# Reading a nanobody's interface with ThiS

The target is the sulfur carrier protein ThiS from an Acidobacteriota bacterium: MKTITLEINGKMRTIPPVASVRELLGVLGIEGNQVAVELNRAIVRRAEWDATPIADRDRVEIVQFVGGG

The starting nanobody, numbered sequentially along its chain, is: QLQLVESGGGLVQAGGSLRLSCTASGFAKTMGWFRQGPGKEREFVASIIWSDGTTYYADSVKGRFTISRDNAKNTLYLQMNSLKSEDTAVYYCAAFQTDPGDGGVRTVYWGKGTRVTVSS

The predicted pose of the binder on its target:
């Protein structure tokens, strides 16, 4: 079965194919509230998650904000 | 070993509806559906985080498909409405387990798939 390989938060990960940032978050099981995503060193705003493609060997940084804390 | 058994596939006319089920033998952090159409690569359809029910959808199915779960039956559902010919595919149930504290996907378990054919 085809897979893609991404660098996620500094680690190489092999996952099932995903087409967008939103799909990636869905596979990783990351709750979307208070999350920042950077793709190939560029911020991806929540409104752009559905439209932002993921390609093999992309670099992704995901940070969950902690409110007030 | 996590086992996944899908059911509910079949032949349906465009505009129709179909509900897929997937029963799991154990728990996973996230479960979801992928599909593979004729001559195409397997693609993400929808997922749900098991603990809190947060859902994710591929843009192509948003508004037409609904993923849900029944914790008591350990069963995942995909309600497919307003079906189109491009939804024709084998639909695979998937379960994702991760290392504690890592957040990355380590193991993916797959069902054998259930065939959905949408005719015009």
């Amino acid at each position: 079965m085809k897979t893609i390989t991404l660098e996620i938060n500094g680690k190489m990960r092999t996952i099932p194919p995903v087409a967008s940032v939103r799909e990636l978050l869905g596979v990783l099981g990351i709750e979307g509230n208070q999350v920042a995503v950077e793709l190939n060193r560029a911020i991806v705003r929540r409104a752009e998650w559905d439209a932002t493609p993921i390609a093999d060997r992309d670099r992704v940084e995901i940070v969950q904000f902690v409110g007030g804390g | 070993q996590l086992q996944l058994v899908e059911s509910g596939g079949g032949l349906v006319q465009a505009g129709g509806s179909l509900r897929l089920s997937c029963t799991a033998s154990g728990f996973a952090k996230t479960m979801g559906w992928f599909r593979q159409g004729p001559g195409k690569e397997r693609e993400f359809v929808a997922s749900i985080i098991w603990s809190d029910g947060t859902t994710y959808y591929a843009d192509s199915v948003k508004g037409r498909f609904t993923i849900s779960r029944d914790n008591a039956k350990n069963t995942l559902y995909l309600q497919m409405n307003s079906l189109k010919s491009e939804d024709t595919a084998v639909y695979y149930c998937a379960a994702f387990q991760t290392d504690p504290g890592d957040g990355g996907v380590r193991t993916v378990y797959w069902g054998k798939g259930t065939r959905v054919t949408v005719s015009s």

All structures and binding effects here are computed estimates, untested by experiment.

## Around the target's helix

Q: Binder Y56 lies against target R22, L25 and G26 and hydrogen-bonds to the backbone of I30 and G32, while binder G103 grazes target L28. Does Y56→R with G103→L hold the target more tightly?

A: Seemingly not; its predicted grip loosens greatly, and no reliable pose emerges. Losing tyrosine's ring and hydroxyl may be responsible, though either mutation could contribute.

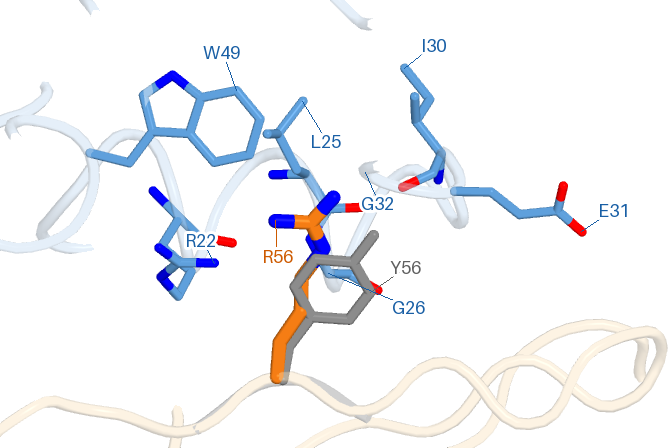
Y56→R overlaid on the earlier pose, with the old side chain gray, the new orange, and target residues including R22, L25 and I30 blue. Dashes in these pictures mark polar contacts in a single prediction; some don't hold up in repeat predictions, and the text doesn't count them.

Q: Binder T30 skims target G26, V27 and G29; binder V108 rests on target P16. How should T30→I with V108→I rank against the working design, still the starting sequence?

A: Far below it in predicted binding, with no dependable pose. The larger isoleucines may crowd the interface.

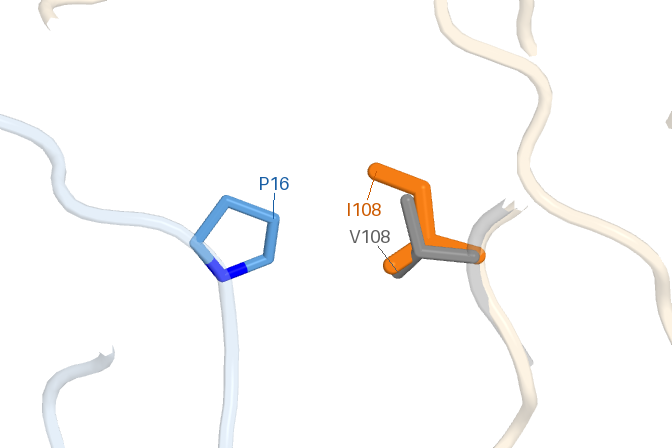
V108→I overlaid beside target P16.

Q: Is Y56→N with G103→Y worth pursuing, replacing the ring on the target's helix and the glycine near target L28?

A: No, it is predicted to bind far worse, and its placement is uncertain. Asparagine may be too short to reach tyrosine's backbone partners.

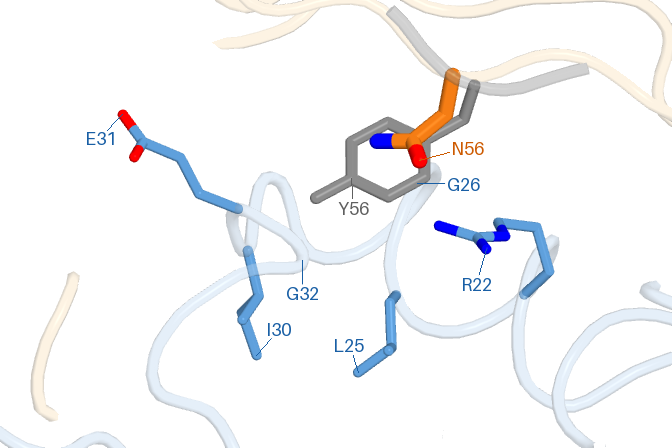
Y56→N near target R22, I30 and G32.

Q: Binder G104 brushes target R13 and L28; binder V105 nestles against target I15, V27 and L28. Is G104→Y with V105→D favourable?

A: No, it is modelled as strongly unfavourable, without a settled pose. A charge among hydrophobic residues could be costly, as could replacing flexible glycine.

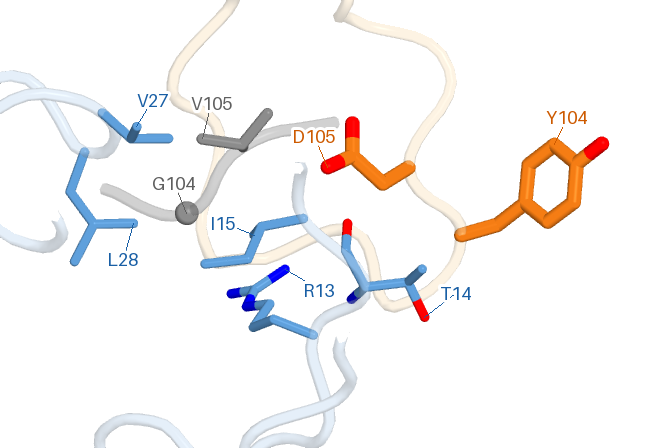
G104→Y and V105→D overlaid near target R13, I15, V27 and L28.

Q: Binder K29 only grazes target L28 and G29. Does K29→T tighten the grip when paired with Y56→D, at the tyrosine on the helix?

A: Seemingly not; the computed grip is much looser and the pose unresolved. Aspartate probably cannot replace the ring's packing.

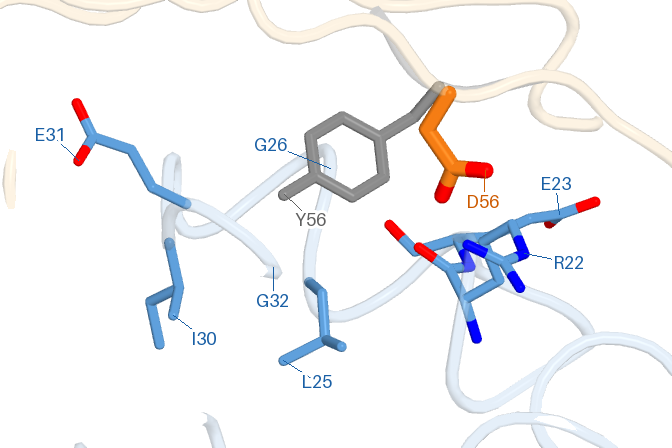
Y56→D overlaid near target R22, E23 and E31.

Q: Binder F96 sits against target P16 and V27. Where should F96→M rank?

A: Far below the working design in predicted binding, with no trustworthy pose. In this setting, flexible methionine may support the interface less well than a rigid ring.

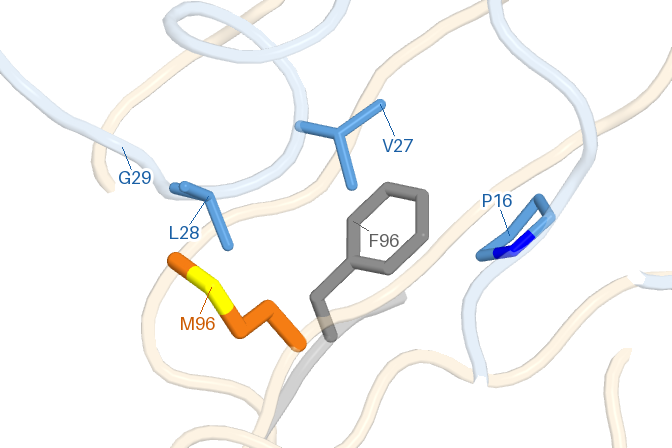
F96→M beside target P16 and V27.

Q: Binder D52 lies near the like-charged target E31, and binder Y56 spans the target's helix and following loop. Is D52→Q with Y56→E worth pursuing?

A: No, expected binding is far worse, and the candidate cannot be placed reliably. Any relief from repulsion may be outweighed by trading tyrosine for another acid.

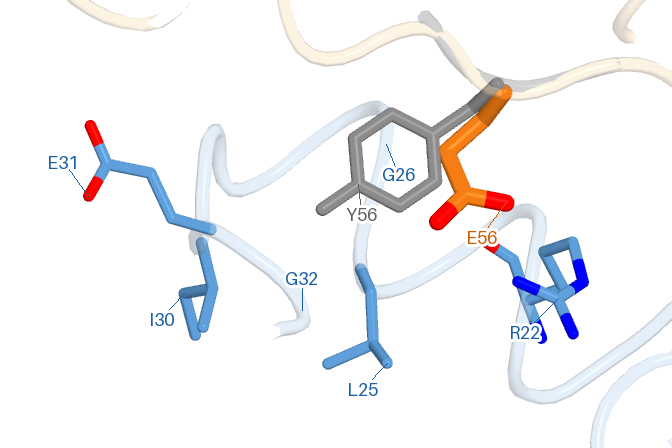
Y56→E overlaid near target R22, I30 and E31.

Q: Binder F96 covers target P16 and V27, while binder D102 forms salt bridges with target K11 and R13. Could you say whether F96→N with D102→N is favourable?

A: No, the prediction is strongly unfavourable, with no clear pose. Giving up both hydrophobic surface and a paired charge is a plausible cause.

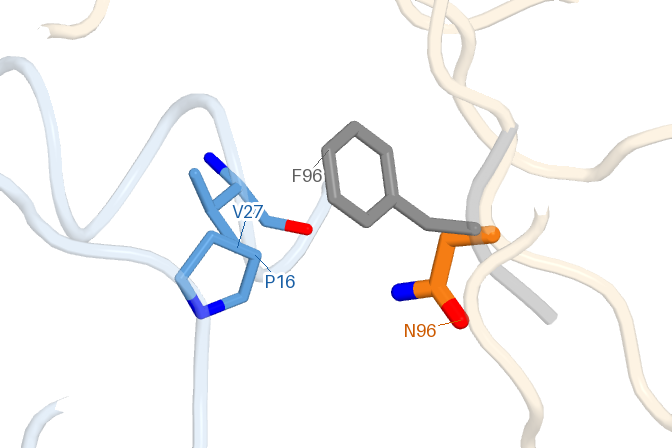
F96→N overlaid beside target P16 and V27.

## The binder's long loop and neighbouring contacts

Q: Binder G103 skims target L28, and binder V108 leans on target P16. Does G103→R with V108→K hold on more tightly?

A: Seemingly not; its modelled grip weakens sharply, leaving the pose in doubt. Lysine may suit proline's nonpolar ring poorly, and arginine could repel target R13.

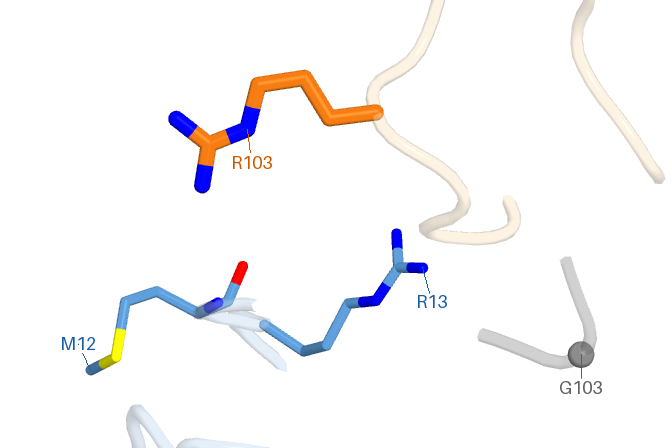
G103→R overlaid near target M12 and R13.

Q: Binder R106 has no consistent target partner, and binder G103 just reaches target L28. How should G103→P with R106→V rank?

A: Above the working design in predicted binding, so both mutations carry forward. Binder V106 meets target V27 and L28, while binder P103 still only grazes L28. Binder F34 gains target P17, and binder V105 loses target L28. Valine likely suits this hydrophobic patch and proline may steady the loop, but their effects are not separated.

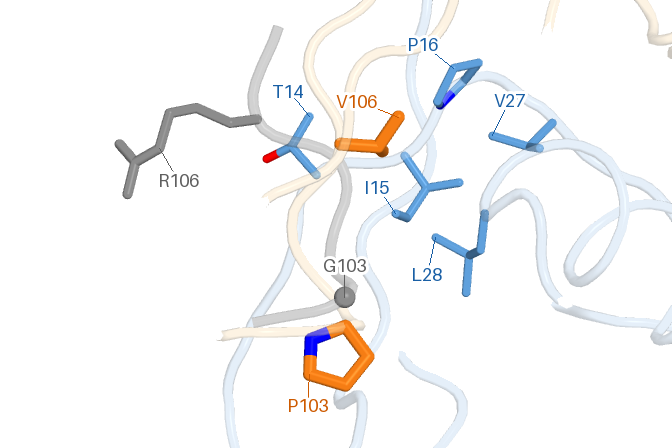
G103→P and R106→V near target I15, V27 and L28.

Q: Binder K29 brushes target G29; binder I49 lies against target G29 and E31. Is K29→T with I49→M worth pursuing?

A: No, it is predicted to bind far worse. Binder M49 keeps the same partners, but T29 has no steady contact. Binder D102 loses its salt bridge to target K11, and binder V106 leaves target L28, suggesting that the disturbance spreads to the long loop.

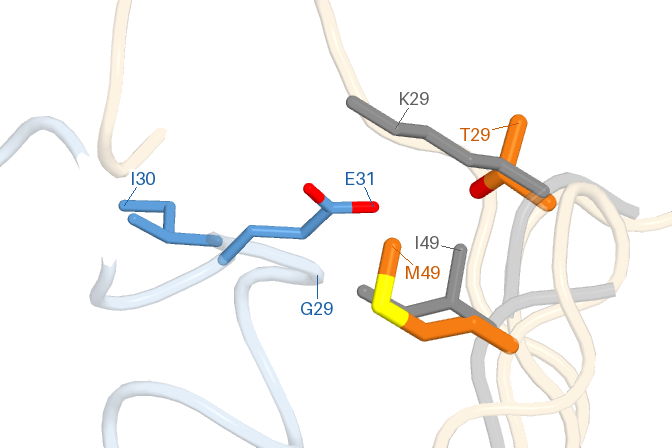
K29→T and I49→M near target G29, I30 and E31.

Q: Binder S47 hydrogen-bonds to the backbone of target G26; binder Y56 does so at target I30 while resting on the helix. Is S47→N with Y56→D favourable?

A: No, it is computed to be highly unfavourable, and no convincing pose remains. Both backbone bonds probably depend on precisely placed hydroxyls.

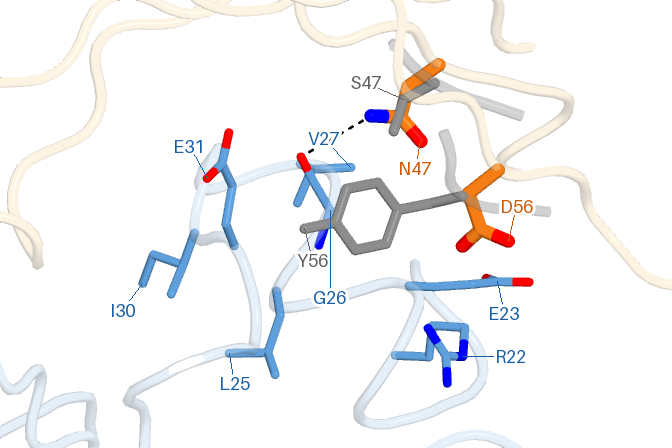
S47→N and Y56→D near target R22, G26 and I30.

Q: Binder F96 now packs against target V27 alone. Does F96→M tighten the grip of this working design?

A: Seemingly yes; predicted binding improves, and the mutation is kept. Binder M96 also touches target V27, so contacts do not explain the gain. The same mutation fares badly in the starting sequence, which suggests that binder P103 and V106 alter what fits here.

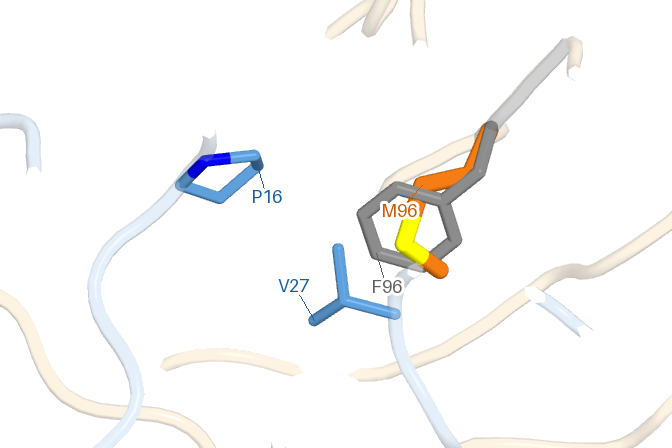
F96→M next to target P16 and V27.

## From the helix to the loop at target E31

Q: Binder T30 now rests against target G29. Where should T30→R rank?

A: Far below the working design in modelled binding, without a reliable pose. Arginine may be too bulky so near the target's backbone.

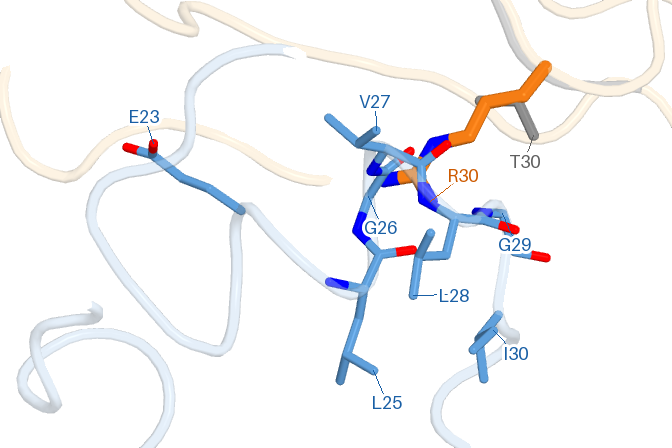
T30→R overlaid near target G26, V27 and G29.

Q: Binder M96 and T98 contact target V27 and L28, respectively. Is M96→N with T98→F worth pursuing?

A: No, predicted binding is much worse and placement is unclear. Asparagine may be too polar for this patch, or phenylalanine too large.

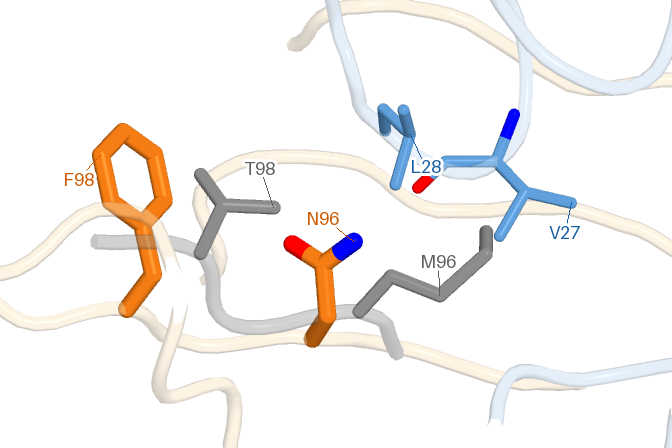
M96→N and T98→F overlaid beside target V27 and L28.

Q: In the working design, binder V106 lies against target I15. Is V106→E favourable?

A: No, it is predicted to be very unfavourable. The pose shifts, leaving binder E106 grazing target N33, V35, A36, I43 and R46, and binder T98 loses target L28. The hydrophobic patch probably accommodates a charge poorly.

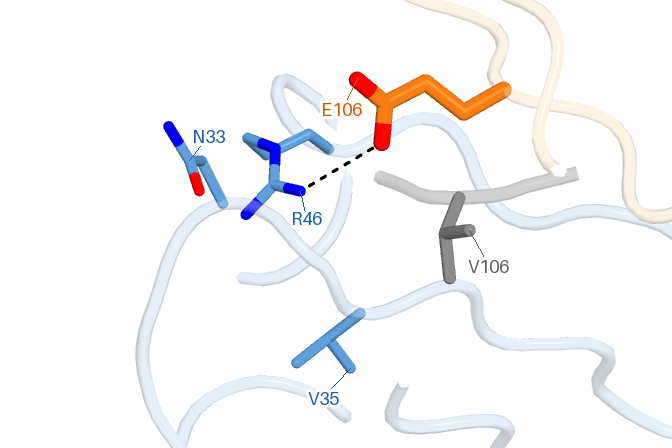
V106→E near target N33, V35 and R46, with the old binder overlaid on the new pose.

Q: Binder S47 still hydrogen-bonds to the backbone of target G26. Does S47→Q hold on more tightly?

A: Seemingly not; the expected grip loosens greatly, with no dependable pose. Glutamine can form hydrogen bonds too, but is probably too long for this space.

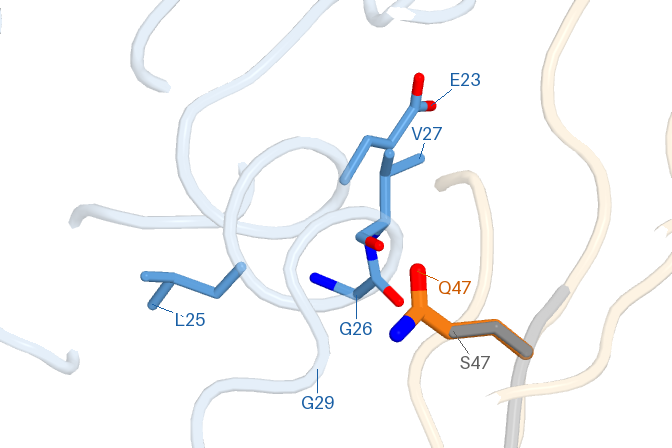
S47→Q overlaid near target E23, G26 and V27.

Q: Binder D52 now just brushes target E31, as binder V105 does target R13. How should D52→S with V105→D rank?

A: Above the working design in predicted binding, and both mutations stay. Binder S52 and T54 gain hydrogen bonds to target E31, while binder D105 only skims target R13. Offering glutamate a hydroxyl instead of another acid plausibly helps, though neither mutation is tested alone. Binder position 105 no longer packs into the hydrophobic patch, which may explain why aspartate is tolerated here.

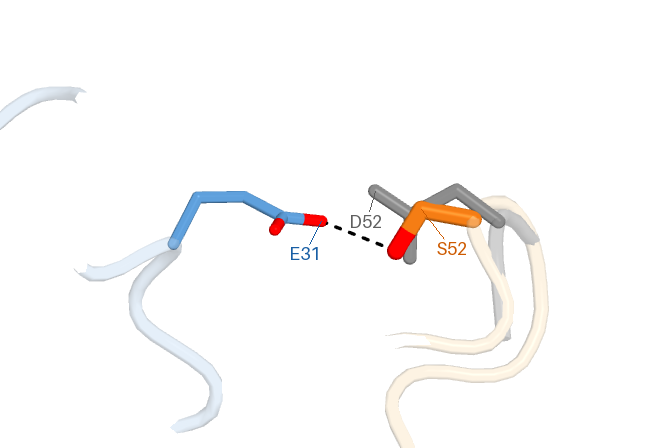
D52→S beside target E31.

## The interface as a whole

The best candidate overall carries D52→S, F96→M, G103→P, V105→D and R106→V. It ranks far above the start in predicted binding, and its interface is modelled with confidence.

Its sequence is: QLQLVESGGGLVQAGGSLRLSCTASGFAKTMGWFRQGPGKEREFVASIIWSSGTTYYADSVKGRFTISRDNAKNTLYLQMNSLKSEDTAVYYCAAMQTDPGDPGDVTVYWGKGTRVTVSS

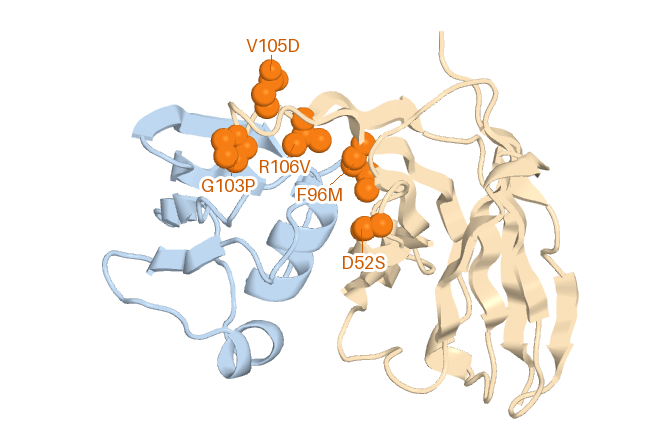
The final complex, with the target pale blue, the binder pale orange and side chains that differ from the start as orange spheres.

The predictions favour nonpolar cover for target P16, V27 and L28. Binder F34, V108 and W110 meet the proline, F44 and M96 the valine, and T98 and V106 the leucine. Methionine at binder position 96 is favoured only once P103 and V106 are present.

Around that patch, they favour well-placed hydroxyls: small binder S47 and aromatic Y56 for the target's backbone, and binder S52 and T54 for target E31. Salt bridges join binder D102 to target R13 and binder K62 to target D50.

The predictions argue against long side chains at binder positions 30 and 47 and an acid at 106. Every candidate replacing binder Y56 or V108, or placing asparagine at 96, also ranks far lower, although each carries a second mutation that may share the blame.